# A minibinder for an Actinomycetes DUF4265 domain-containing protein

Target sequence: MSEADSGTGANEQFVKVVFELQQDDDGWPPVGREGLWAVPVTADTVRLDNTPWFARNVASGDLFRVHRSEDGQLVADERLEWSGNCTIRIIPFADGALGGSRQRVLDLFAPLGVTGEGLQQFGMVALDVPPDADLAAVKRQLRDGARDGWWDYEEGCVGDAWLEAEPQDRDV

Starting binder, 67 residues: MPIVSKRFKELLEESIKKGFGSKRRVKLSREELEALLNILGMQLEDDEEEVEVEIGGETYEFEVERR

In silico complex, binder last:
Amino acid sequence: MSEADSGTGANEQFVKVVFELQQDDDGWPPVGREGLWAVPVTADTVRLDNTPWFARNVASGDLFRVHRSEDGQLVADERLEWSGNCTIRIIPFADGALGGSRQRVLDLFAPLGVTGEGLQQFGMVALDVPPDADLAAVKRQLRDGARDGWWDYEEGCVGDAWLEAEPQDRDV
Amino acid sequence: MPIVSKRFKELLEESIKKGFGSKRRVKLSREELEALLNILGMQLEDDEEEVEVEIGGETYEFEVERR
């Protein structure tokens, strides 16, 4: 058994999948495509292995159908299964209490079981919130930071548990 | 309820312009450019040293910085 045979299967389990992004009337998101790492599951499906920066209603761990374009790229089609992870994106204000620090954002959410990554080029943090995290605590921290002028944020991909977990005003 | 606030969009656009400036030509290390293109679902071939990218409605020419 050569290492080439074994290495081909094992070392090539991560593939890059292109998400073609639909921009709204305001031109959001600011780019027309995003590449995400994934693990093949079948010949035409993959499981995402990183958190999106721009794609909406997409989360790490999601199962997607894919096709191969004319130039050989894997391109995402429909989502087949949501992972249960939420995608939250944060832009810390340069003049806020955190000084625009993406690492400080990550440090604030890590004790809540939330992982993430900073993107220096866009001044942004992407958070991956697992379904077993304390969602109400995560939401409260997001809202408190926005209220206090530390950051603004986007709920890129959330589900019913997230929506119901917030301490809702009785008026909503 | 997923929301993208107008302020969030404006902050991101501001960050992009601050990071790359008003210049249409931007020099980055190869590692920096590969990381950016990777996020955008693009690749820089071993013999390529420049690429055009549209971000926020602006076209940028990114070049690999030499030495």

The site spanned the target's strands and loops. Binder helix 1 lay across a hydrophobic patch formed by target W28, P30, F54, I91 and F122, with acidic residues at its rim, while helix 2 ended near target K16 and G35. All structures, and all gains, losses and neutral effects described here, were computed rather than measured. Each variant carried mutations in the binder and was compared with the reference, the best design up to that point.

## The approach to helix 1 and the loop after helix 2

Benchmarked against the starting design, V4A with I16V ranked about equally for predicted binding and was not kept. Binder A4 still met target W28 but lost E154, and V16 retained target F122 but lost P30. Binder F20 picked up target Q121, perhaps offsetting the trimmed side chains.

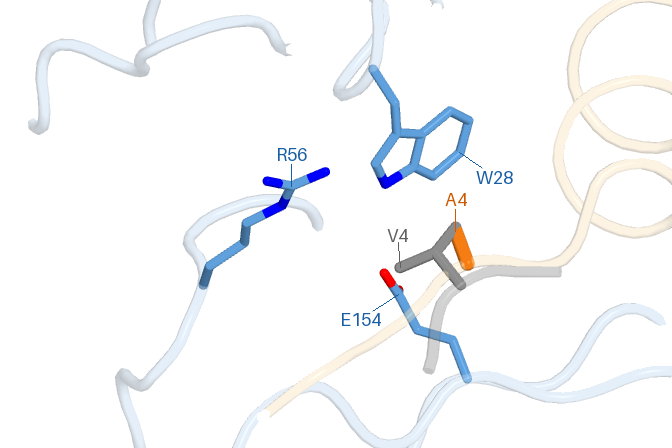
V4A near target W28, R56 and E154, with the old side chain gray, the new one orange and target residues blue. In every panel, a dashed line is a polar contact in that particular model; the discussion ignores those that don't recur across predictions.

The predicted outcome of K9Y with I16L was a large loss of binding. Binder K9 had formed salt bridges with target D24 and D26, which tyrosine cannot make. The variant could not be placed reliably, so the role of the reshaped side chain at 16 remained open.

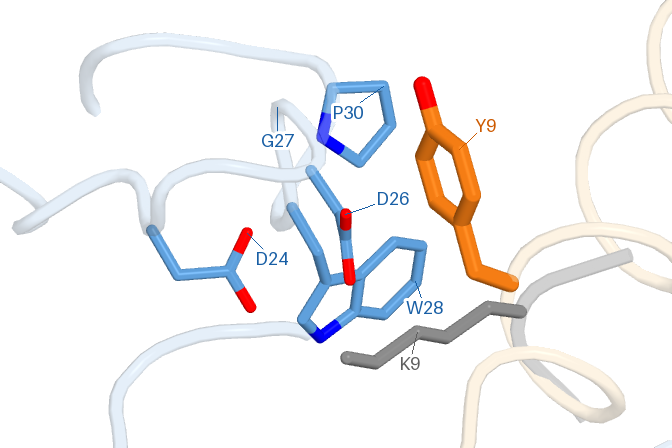
K9Y beside target D24, D26 and W28.

For modelled engagement of the target, M1F with G41M was a severe loss. Binder M1 had no consistent partner, whereas the G41 backbone had hydrogen-bonded to target Q73. A side chain at 41 may have crowded this loop, although no dependable pose emerged to show it.

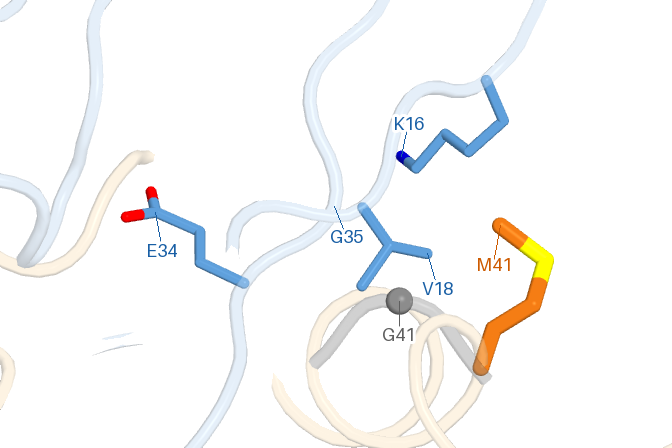
G41M, laid onto the earlier design's pose, near target K16, V18, E34 and G35.

## The face of helix 1

In a word, L12F with N38S was predicted to be better, and it became the reference. Binder F12 gave up leucine's contact with target I91 but kept W28, P30, F54 and F122, ring-bearing neighbors that plausibly suited an aromatic side chain. S38 preserved the hydrogen bonds to target K16, and F20 gained target Q121. Neither mutation was tested alone.

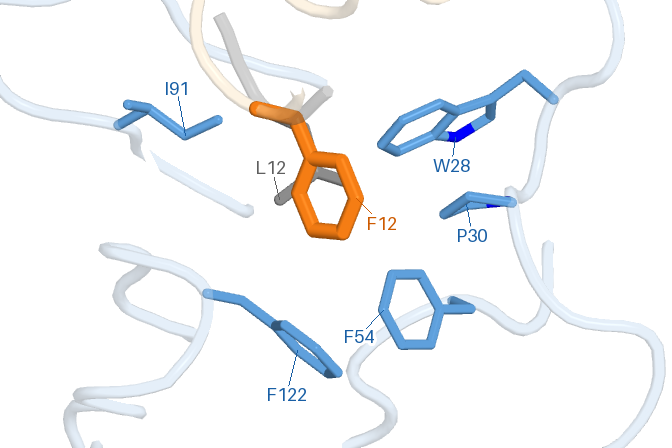
L12F among target W28, P30, F54, I91 and F122.

Against that reference, K9R with S15N ranked higher for predicted binding and was carried forward. Binder R9 kept the salt bridge to target D26 and the contact with W28, though not the bridge to D24. Where serine had only grazed the surface, the longer N15 hydrogen-bonded to the backbone of target F122 and G123, a possible source of the gain.

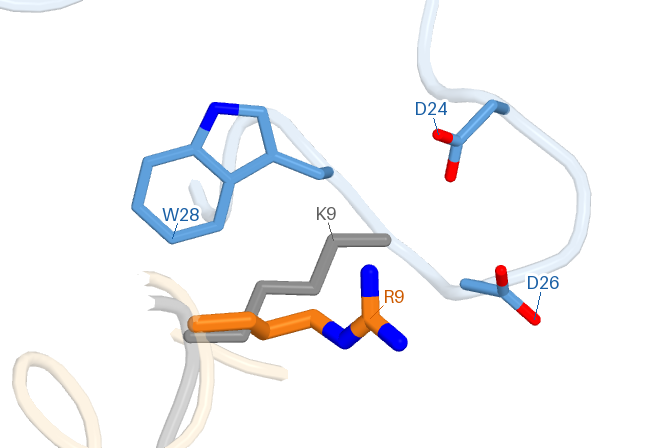
K9R beside target D24, D26 and W28.

The computed outcome of F12D with F20L was a steep drop in binding. Binder D12 retained only target W28, abandoning P30, F54 and F122, and V4 lost its contacts too. Because L20 still reached target Q121, a carboxylate in the hydrophobic patch was the likelier cause.

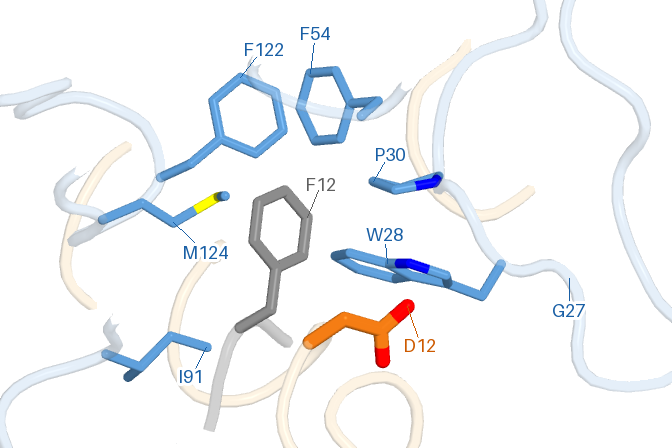
F12D among target W28, P30, F54 and F122.

## The pocket at position 8 and the contacts of helix 2

For predicted engagement, F8A with E32L and G41P was a major loss, and the model found no reliable pose. Binder F8 had nestled among target W28, R89, I91, M124 and D152 to E154, a space alanine could hardly fill. Proline may also have distorted the loop at 41, whose backbone bonded to target R33 in the reference. Binder E32 had no regular partner.

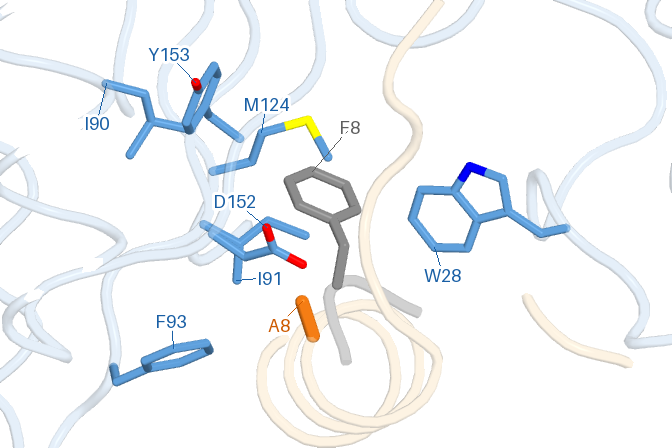
F8A facing target W28, I91, M124 and Y153.

F8Y with I39R came out worse in the prediction. Binder Y8 kept most of the pocket but lost target M124. R39 formed salt bridges with target E34 and E117 and bonded to the T51 backbone, while giving up isoleucine's contact with L119. Those polar gains may not have repaid the cost of shedding water.

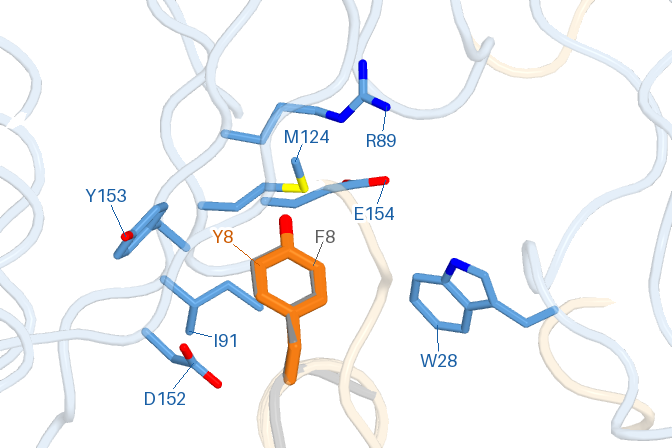
F8Y among target W28, R89, I91, M124 and Y153.

Set against the reference, R7M with K18A and I39R ranked lower for predicted binding. Binder M7 settled against target D152, A18 lost a faint contact with target A94, and R39 again traded L119 for salt bridges. A second decline involving arginine suggested that position 39 preferred a hydrophobic residue.

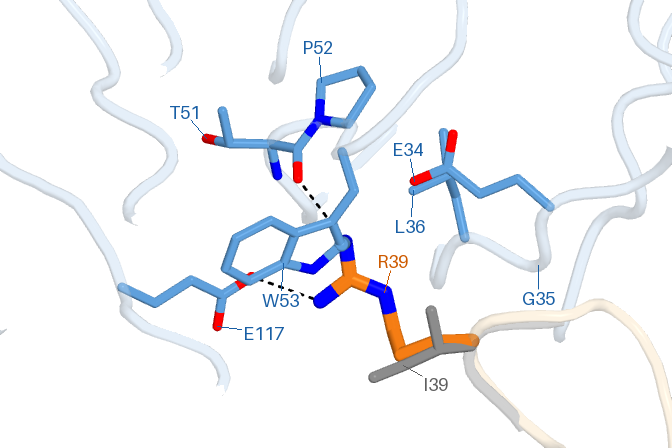
I39R near target E34, T51, W53 and E117.

## The flanks of helix 1 and binder strand 2

The predicted outcome of L11N with I55L was a large loss of binding. Binder L11 had covered target I91 and F93, but N11 reached only F93. With L55 still against target V31, the polar amide on a hydrophobic surface seemed the more probable culprit.

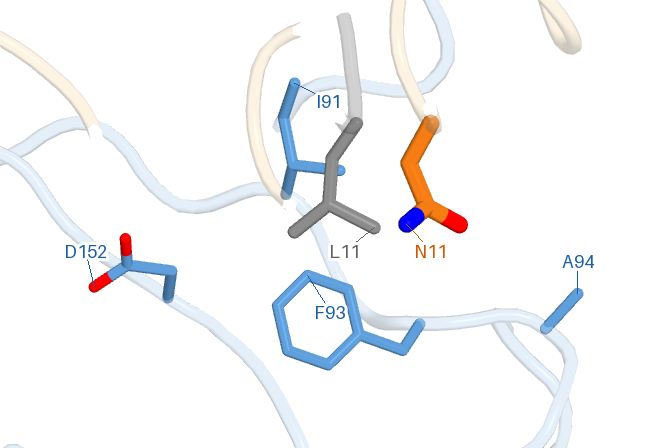
L11N beside target I91 and F93.

For modelled engagement, R9H with I16N was a severe loss, leaving the binder's placement uncertain. Histidine, shorter and mostly uncharged, was unlikely to replace arginine's salt bridge to target D26. Asparagine also removed a hydrophobic partner for target F122, so either could have contributed.

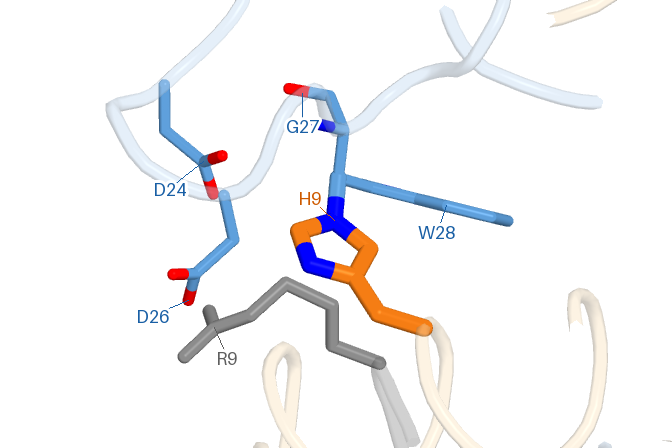
R9H near target D24, D26 and W28.

Put briefly, R9Y with E54W was predicted to be far worse, again without a trustworthy pose. Binder E54 had only brushed target P30 and V31, and tryptophan added considerable bulk there. Tyrosine removed the charge facing target D26, a loss that every uncharged replacement at 9 shared.

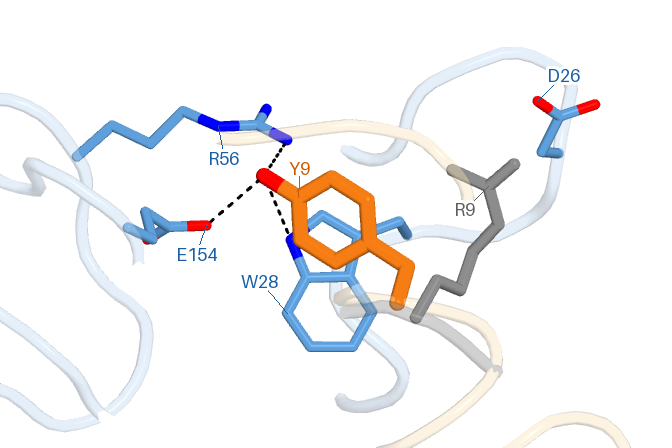
R9Y near target D26, W28 and R56.

## The end of helix 2

Benchmarked against the reference, V4A with L40Q and G41F ranked far lower for predicted binding. Binder A4 kept its partners and added a backbone bond to target E154, and Q40 still met target V31. F41 swapped the backbone bond to target R33 for contacts with K16, V17, V18, G35 and Q73, while binder I55 left V31. The ring may have wedged the surfaces apart, though a polar residue at 40 could also have mattered.

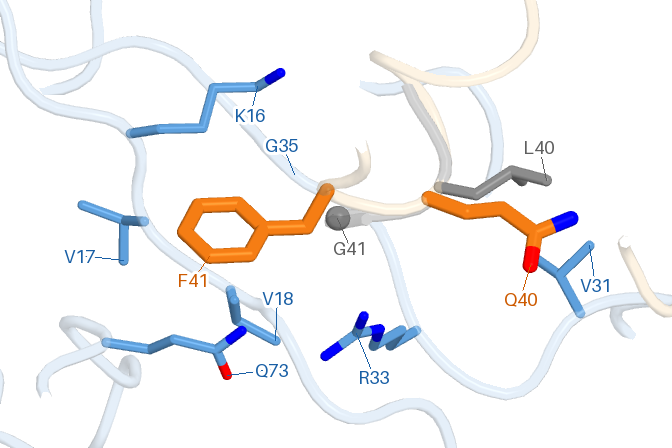
G41F and L40Q near target K16, V18, V31, R33 and Q73.

The computed outcome of L36Y with S38A was a loss of binding. Binder Y36 lay against target F122 as leucine had. A38 kept the backbone bond to target K16 but lost the side-chain bond that both asparagine and serine had provided, which may explain the decline.

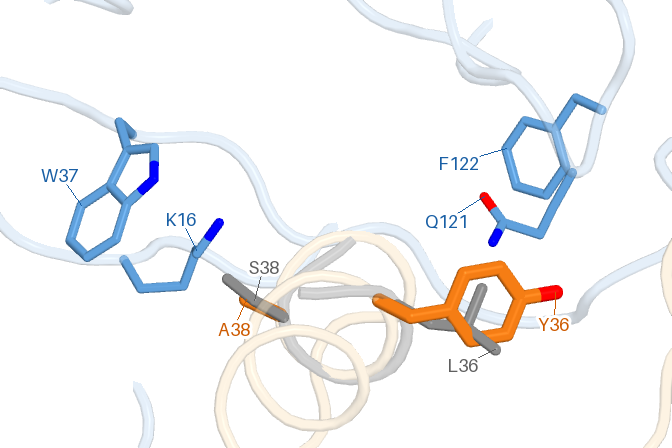
S38A and L36Y near target K16, W37 and F122.

## The N-terminus and the edges of the interface

For predicted engagement, M1Y with F8L was a loss. Binder Y1 only skimmed target L163, while L8 no longer reached target R89, M124 or Y153. Leucine apparently filled the pocket less completely than phenylalanine.

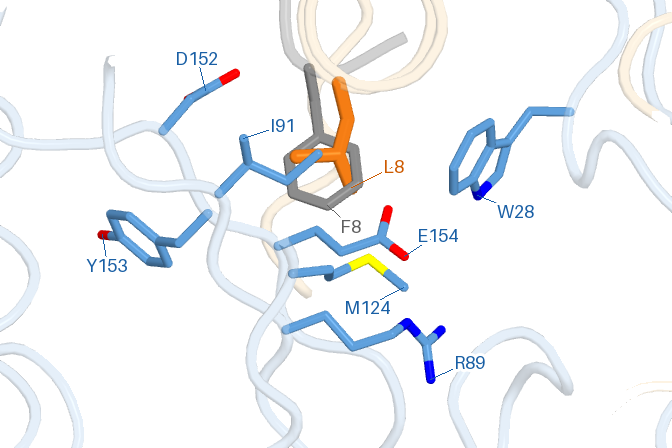
F8L among target W28, R89, M124 and Y153.

In a word, I3Y with E54K was predicted to be better, and it became the reference. Binder I3 had lacked a stable partner, but Y3 hydrogen-bonded to target D152, lay against Y153 and E155, and paired backbones with E155. Binder P2 gained target V158 and I39 gained F122, while V4 disengaged and F8 lost its backbone bond to D152. K54 remained marginal, which pointed toward the tyrosine, although the charge reversal may have helped against this acidic target.

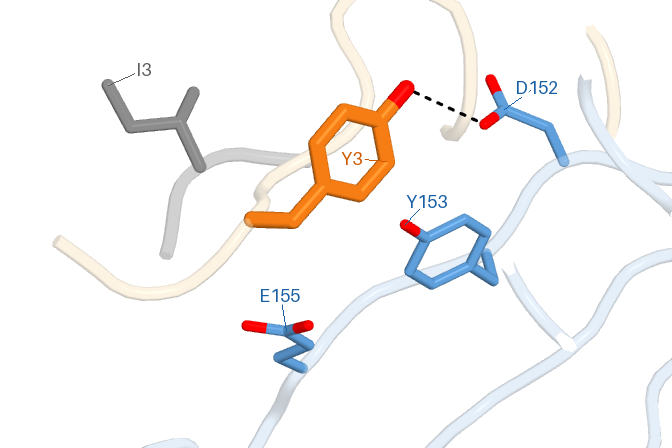
I3Y beside target D152, Y153 and E155, with the old binder laid onto the new pose.

Against this reference, M1Q with G19A and G56A ranked higher for predicted binding and was carried forward. Binder A19 added a contact with target Q121 and may have steadied helix 1, since alanine favors helices more than glycine does. A56 kept the backbone bond to target P30, Q1 stayed peripheral, and N15 lost its bond to target G123.

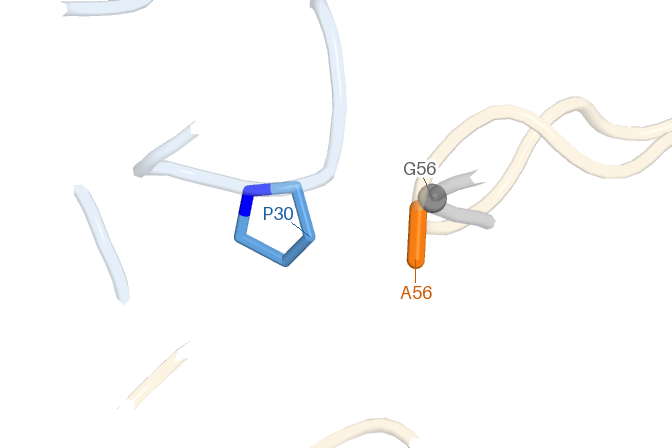
G56A beside target P30.

The predicted outcome of R24P with G57N was no real change in binding, and the reference stood. Both binder positions lay in loops, without lasting target contacts before or after.

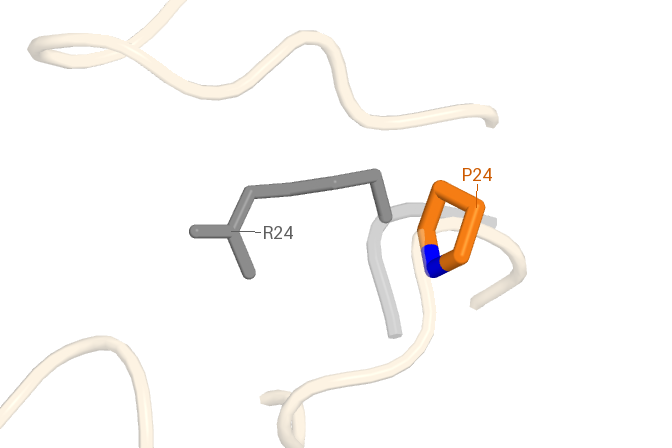
R24P, with no target residue close enough to be drawn.

For modelled engagement, K18R with L36A was a loss. Binder R18 grazed target A94 just as lysine had. A36 no longer reached target F122, and binder I39 lost it as well, suggesting that bulk at 36 supported the local packing.

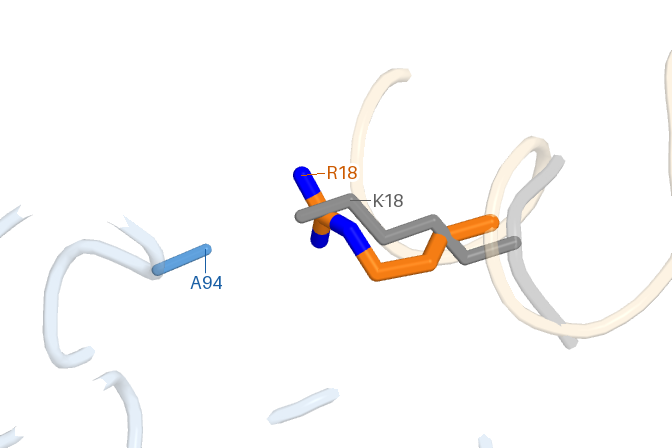
K18R near target A94.

## What the target wants

The best design ranked far above the start in predicted binding and had a confidently modelled interface. It carried M1Q, I3Y, K9R, L12F, S15N, G19A, N38S, E54K and G56A.

Final binder: QPYVSKRFRELFEENIKKAFGSKRRVKLSREELEALLSILGMQLEDDEEEVEVKIAGETYEFEVERR

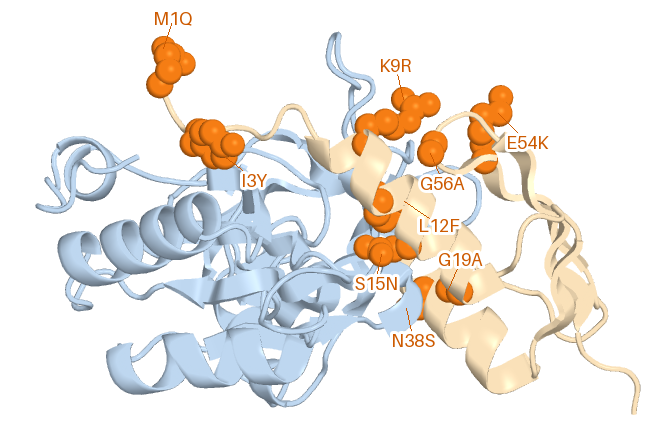
The final complex, with the target pale blue, the binder pale orange and side chains that differ from the start as orange spheres.

The predictions favored a hydrophobic face on binder helix 1: phenylalanine at 8 between target W28 and I91, leucine at 11 over I91 and F93, and phenylalanine at 12 against W28, P30, F54 and F122. Hydrophobic binder residues at 16, 36 and 39 completed the cover of target F122.

Around that core, they favored a positive charge at binder position 9 near the acidic D26 loop of the target, tyrosine at 3 along target D152 to E155, asparagine at 15 for the target F122 backbone, alanine at 19 beside target Q121, and a small hydrogen-bonding side chain at 38 for target K16.

They disfavored polar or charged residues at binder positions 11, 12 and 39, smaller side chains at 8 and 36, uncharged rings at 9, and each replacement tried for G41. Since mutations always came in combination, these preferences remained inferences, and additional contacts alone did not ensure better predicted binding.